The target was Ribonuclease VapC from Pleomorphomonas.

Target sequence: MFVDASAIIAMIAGETDGERLAGQLQSAPPSERITSVIAVWEAVAGLHRLTKLPLSAIELKVRSFLATASIEVIPLTLDHLSPALDAFDRYGRHRLPESERNKALNLGDCFHYAAARRAGTGILHKDAGLALTDLPPA

Starting nanobody, numbered sequentially along the chain: QVQLVQSGGGLVQAGGSLRLSCAASVRMSSIIYSGWYRQAPGKQRELVADIMGKFFPTYADSGKGRFTISRDNAKNTVYLQMNRLKPEDTAVYYCHAVRRGEDPEEAWGQGTQVTVSS

All structures and effects here came from computational prediction, and none was confirmed by experiment.

The first mutant carried P57W in the binder's CDR2, where proline only grazed target K61. Predicted affinity was higher than for the starting design, and this mutant became the reference. The tryptophan made no lasting contact, while binder M52 lost target L47 and binder K54 lost its salt bridge to target E19. The contacts did not explain the gain.

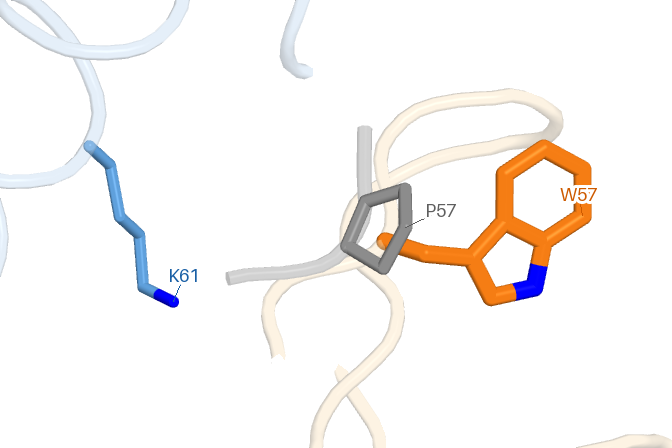
P57W beside target K61, with the old side chain gray, the new one orange and target residues blue. Here and below, any dashes link polar atoms that lie close in one sampled model; the text follows the consensus of the predictions, so the two can differ.

M52F+F56L changed two hydrophobic CDR2 residues: M52 rested against target I12, T51 and K61, and F56 against target I12, K61 and F65. The mutant was inferior by the score. F52 additionally reached target L47 and L53, but L56 held only K61. Lost packing at position 56 may have outweighed the extra reach at 52.

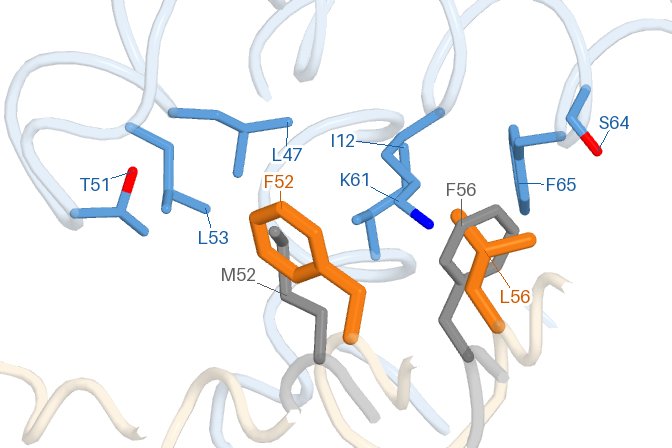
M52F+F56L with target I12, L47, T51, L53, K61 and F65.

In I32V+G53D, the CDR1 isoleucine had packed against target A13, L50 and T51, and the CDR2 glycine had skimmed target I12, A13 and G14. Predicted binding was weaker. The shorter valine retained only T51, and the aspartate lay against G14. Either reduced hydrophobic contact or a charge crowded against the target could have been responsible.

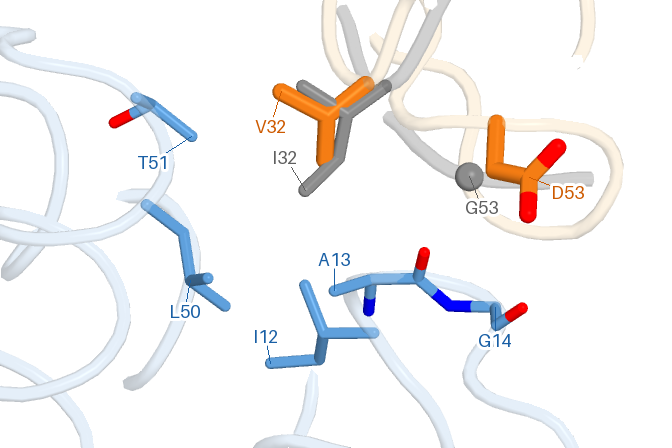
I32V+G53D with target I12, A13, G14, L50 and T51.

Next came F56L+V98A, replacing the ring that touched target I12, K61 and F65 and a CDR3 valine that touched target T51. Predicted affinity fell. Both new residues kept those partners, and L56 added target S64, but binder I32, M52 and F55 lost target L50, T51 and E19, respectively. The smaller side chains may have loosened the surrounding fit.

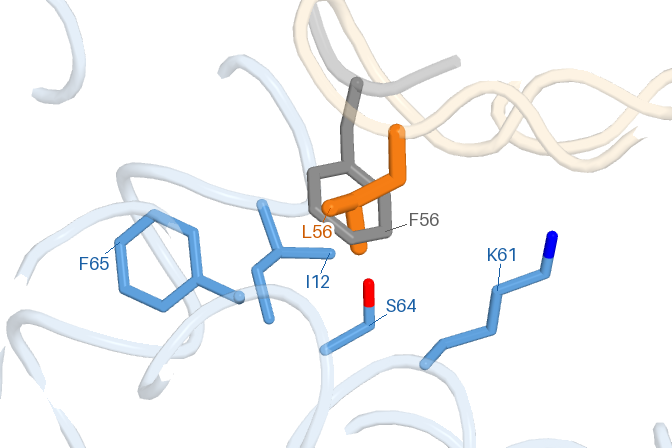
F56L, from F56L+V98A, with target I12, K61, S64 and F65.

F55D+V98I altered a CDR2 phenylalanine lying against target E19 and the same valine on target T51. This mutant was superior by the score and became the reference. D55 had no stable contact, I98 reached target L53 as well as T51, and the bridge from binder K54 to target E19 returned. Isoleucine's extra carbon plausibly filled hydrophobic space, although neither change was tested alone.

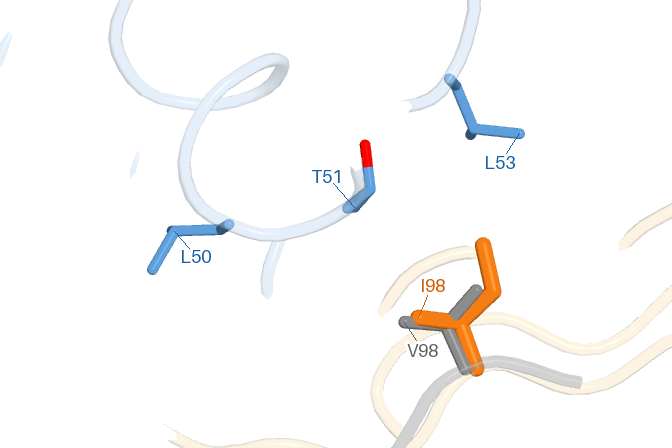
V98I, from F55D+V98I, with target L50, T51 and L53.

M52A+K54S+F56S shortened three CDR2 side chains. In the reference, M52 met target I12 and K61, K54 paired with target E19, and F56 covered target K61, S64 and F65. Predicted binding was far weaker, and the binder could not be placed reliably. Removing hydrophobic bulk and a charge pair together probably left the loop too little to hold.

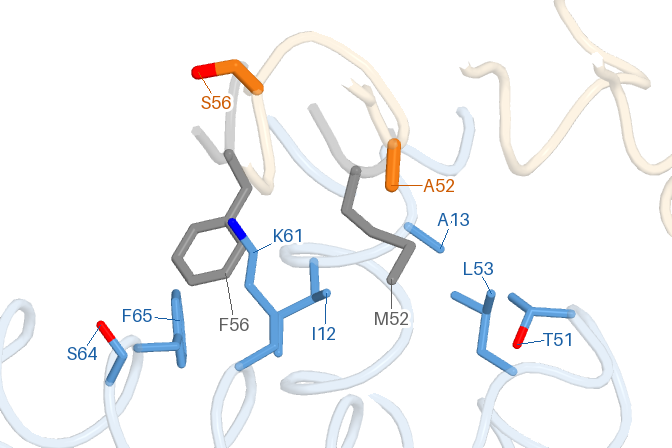
M52A and F56S, from M52A+K54S+F56S, with target I12, T51, K61, S64 and F65.

F56L was then made alone, replacing the ring on target K61, S64 and F65. Predicted affinity was lower. Leucine still touched K61 and F65, added target I12 and formed a backbone hydrogen bond with K61, but lost S64. A broad aromatic face probably suited F65 and the hydrocarbon stem of K61 better than a branched side chain did.

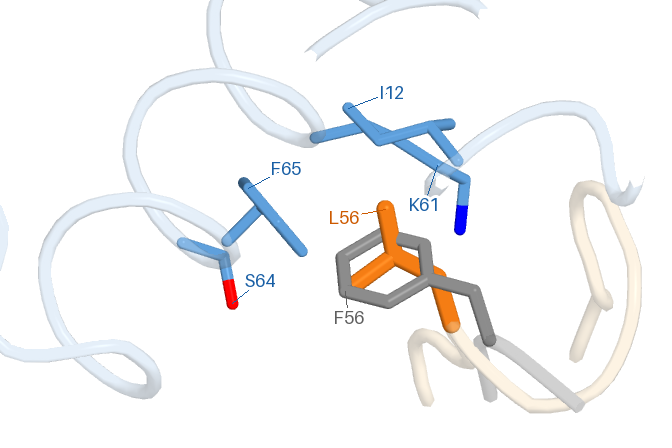
F56L with target I12, K61, S64 and F65.

F56T+R100E changed that ring again, along with the CDR3 arginine that hydrogen-bonded to the backbone of target A13. By the score, the mutant was far inferior. T56 touched only target K61, and E100 merely brushed target L50. Both losses could have mattered: threonine offers little packing surface, and glutamate cannot donate a hydrogen bond to a backbone carbonyl.

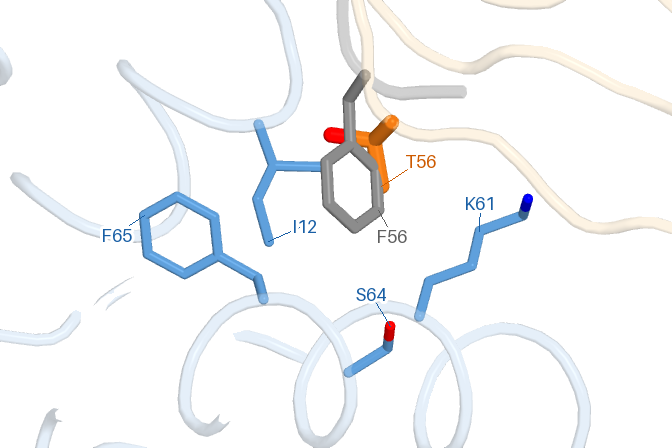
F56T, from F56T+R100E, with target I12, K61, S64 and F65.

S29D+S34T replaced two CDR1 serines that had no persistent contact with the target. Predicted binding was stronger, so both changes entered the reference. The new residues also stayed off the target. An effect on loop shape or overall charge was possible, but the contacts offered no explanation.

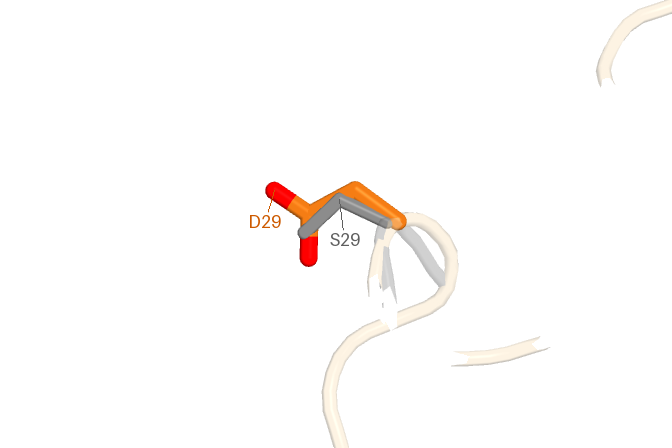
S29D, from S29D+S34T, with no target residue near enough to draw.

In M52I+P104Q, the methionine had lain against target I12, T51 and K61, and the CDR3 proline against target L50, T51 and K52. The result was lower predicted affinity. I52 lost T51, while Q104 kept only K52 and added a hydrogen bond to the backbone of target R49. Binder I32 and I98 also lost target L50 and L53, respectively. The new polar bond apparently did not repay the lost packing.

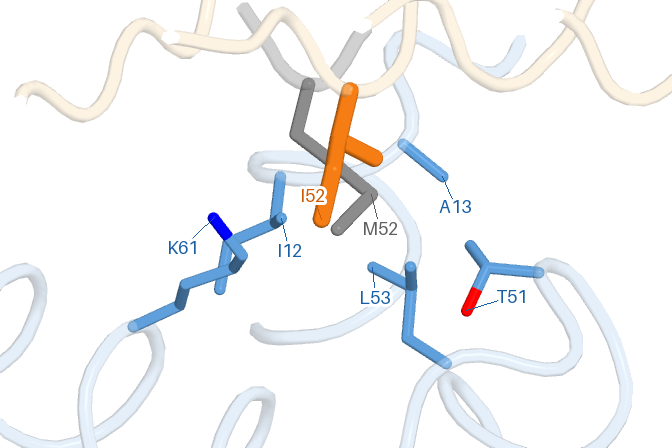
M52I, from M52I+P104Q, with target I12, T51, L53 and K61.

Y33M+D50Q replaced a CDR1 tyrosine resting on target L53 and the CDR2 aspartate that formed a salt bridge with target K61. The mutant proved inferior by the score. It adopted a different pose, with M33 against target L53, A57, I58 and K61, and Q50 hydrogen-bonded to K61 and the backbone of target I12. The original charge pair may have helped fix a more favorable orientation.

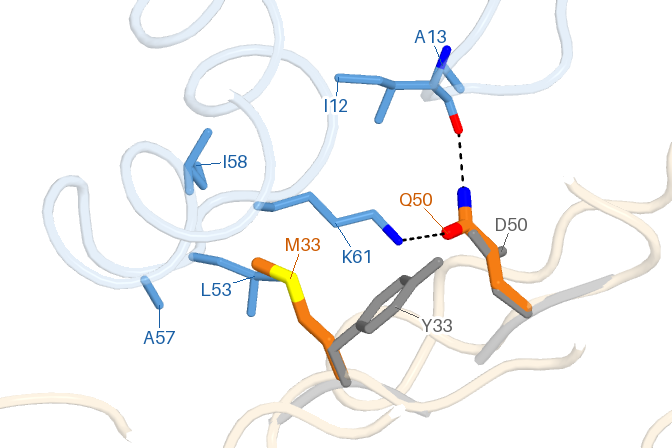
Y33M+D50Q with target I12, L53, A57, I58 and K61, the old binder laid onto the new pose.

K54R+R100D changed the binder's lysine paired with target E19 and its arginine bonded to the backbone of target A13. Predicted affinity was much lower. R54 kept its positive charge but only grazed target A13, G14 and E19, and D100 made no lasting contact. Losing both polar links was the likely cause, though their shares could not be separated.

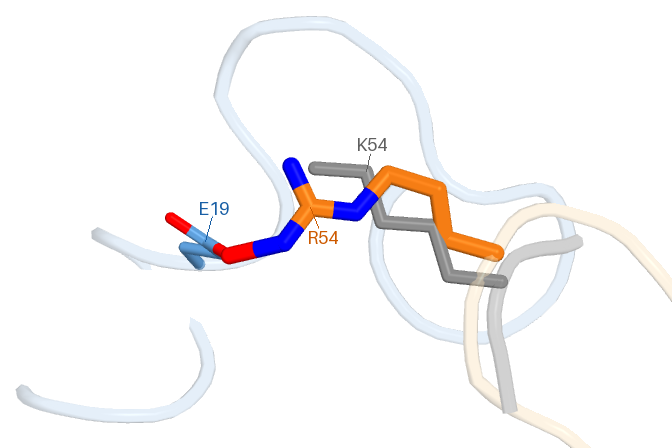
K54R, from K54R+R100D, with target E19.

G53R put a long side chain on the CDR2 glycine that lightly touched target I12, A13 and G14. Predicted binding became much weaker. The arginine did pack against G14 and hydrogen-bond to the backbone of target M11. Together with the earlier mutant containing G53D, this suggested that the loop needed glycine's small size or backbone flexibility here.

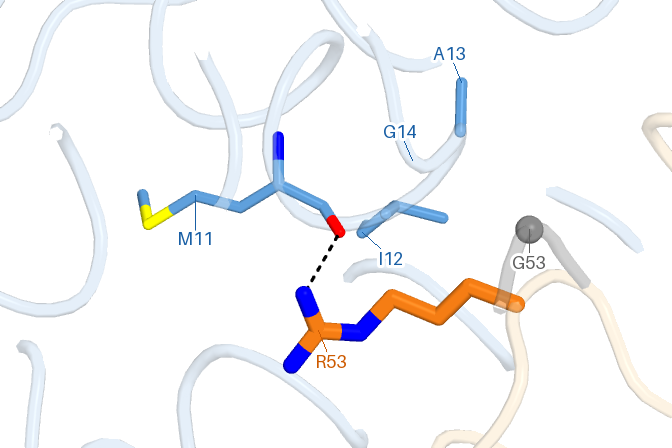
G53R with target M11, I12, A13 and G14.

D50W+I98G+P104Q involved the binder's salt bridge to target K61, its isoleucine on target T51 and L53, and its proline on target L50, T51 and K52. Predicted affinity dropped sharply, and no reliable pose emerged. Putting a bulky ring in place of the charge while stripping away CDR3 packing probably disturbed too much of the interface at once.

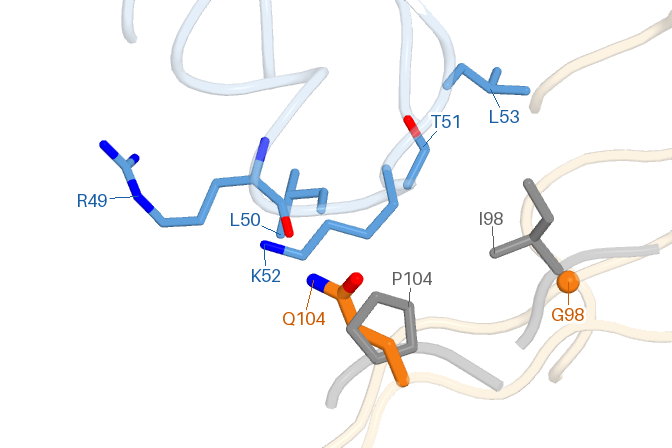
I98G and P104Q, from D50W+I98G+P104Q, laid onto the reference pose with target R49, L50, T51, K52 and L53.

S30D+I31L+E106S changed two CDR1 residues and one in CDR3, none in sustained contact with the target. Predicted affinity was higher, and the mutant became the reference. The replacements made no stable contacts either, leaving the gain unexplained and no single change to credit.

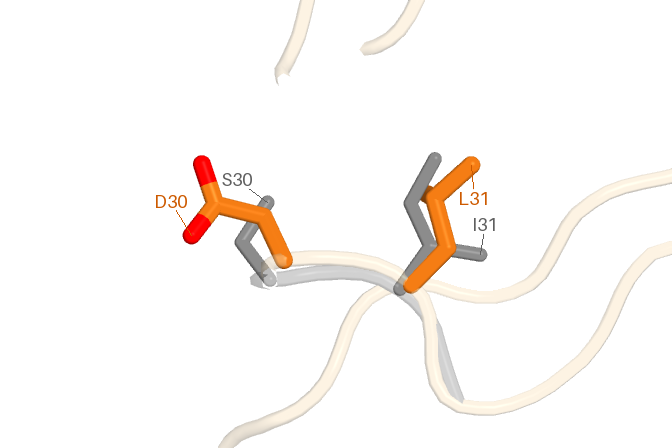
S30D and I31L, from S30D+I31L+E106S, with no target residue near enough to draw.

R100I alone replaced the CDR3 arginine bonded to the backbone of target A13. This mutant was far inferior by the score. Isoleucine found no steady partner on the target. Like glutamate and aspartate before it, it lacked arginine's reach and hydrogen-bond donors, which probably accounted for the loss.

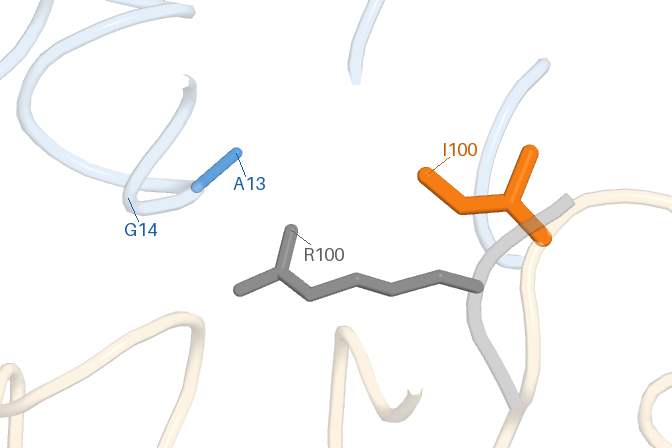
R100I with target A13 and G14.

The best design overall combined S29D, S30D, I31L, S34T, F55D, P57W, V98I and E106S. Its predicted binding was far stronger than that of the start, and its interface was modelled with confidence.

Final sequence: QVQLVQSGGGLVQAGGSLRLSCAASVRMDDLIYTGWYRQAPGKQRELVADIMGKDFWTYADSGKGRFTISRDNAKNTVYLQMNRLKPEDTAVYYCHAIRRGEDPESAWGQGTQVTVSS

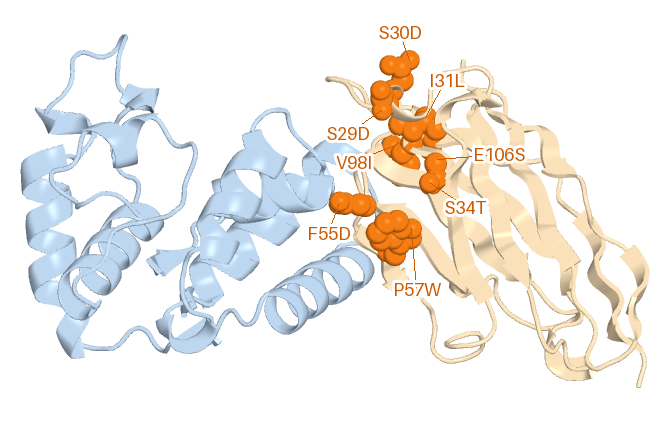
The final complex, with the target pale blue, the binder pale orange and side chains that differ from the start as orange spheres.

The predictions favored a binder that covered two neighboring, largely hydrophobic areas of this target. Target I12, K61, S64 and F65 were best served by an aromatic F56, with flexible M52 alongside. The target stretch from L50 to L53 was covered by binder I32, Y33, I98 and P104. Three polar links completed the interface: binder D50 to target K61, K54 to target E19, and R100 to the backbone of target A13. Single changes supported keeping F56, G53 and R100, while the evidence for the other contact residues came from combined changes.

The predictions disfavored shrinking the packing residues, adding a large or charged side chain at binder position 53, and giving up the polar links. Extra contacts did not ensure higher predicted affinity, and most retained changes lay at positions without steady target contact. The favored design kept the aromatic ring, the glycine, the arginine and both salt bridges, carried a slightly larger hydrophobic residue at position 98, and otherwise varied the loops around them.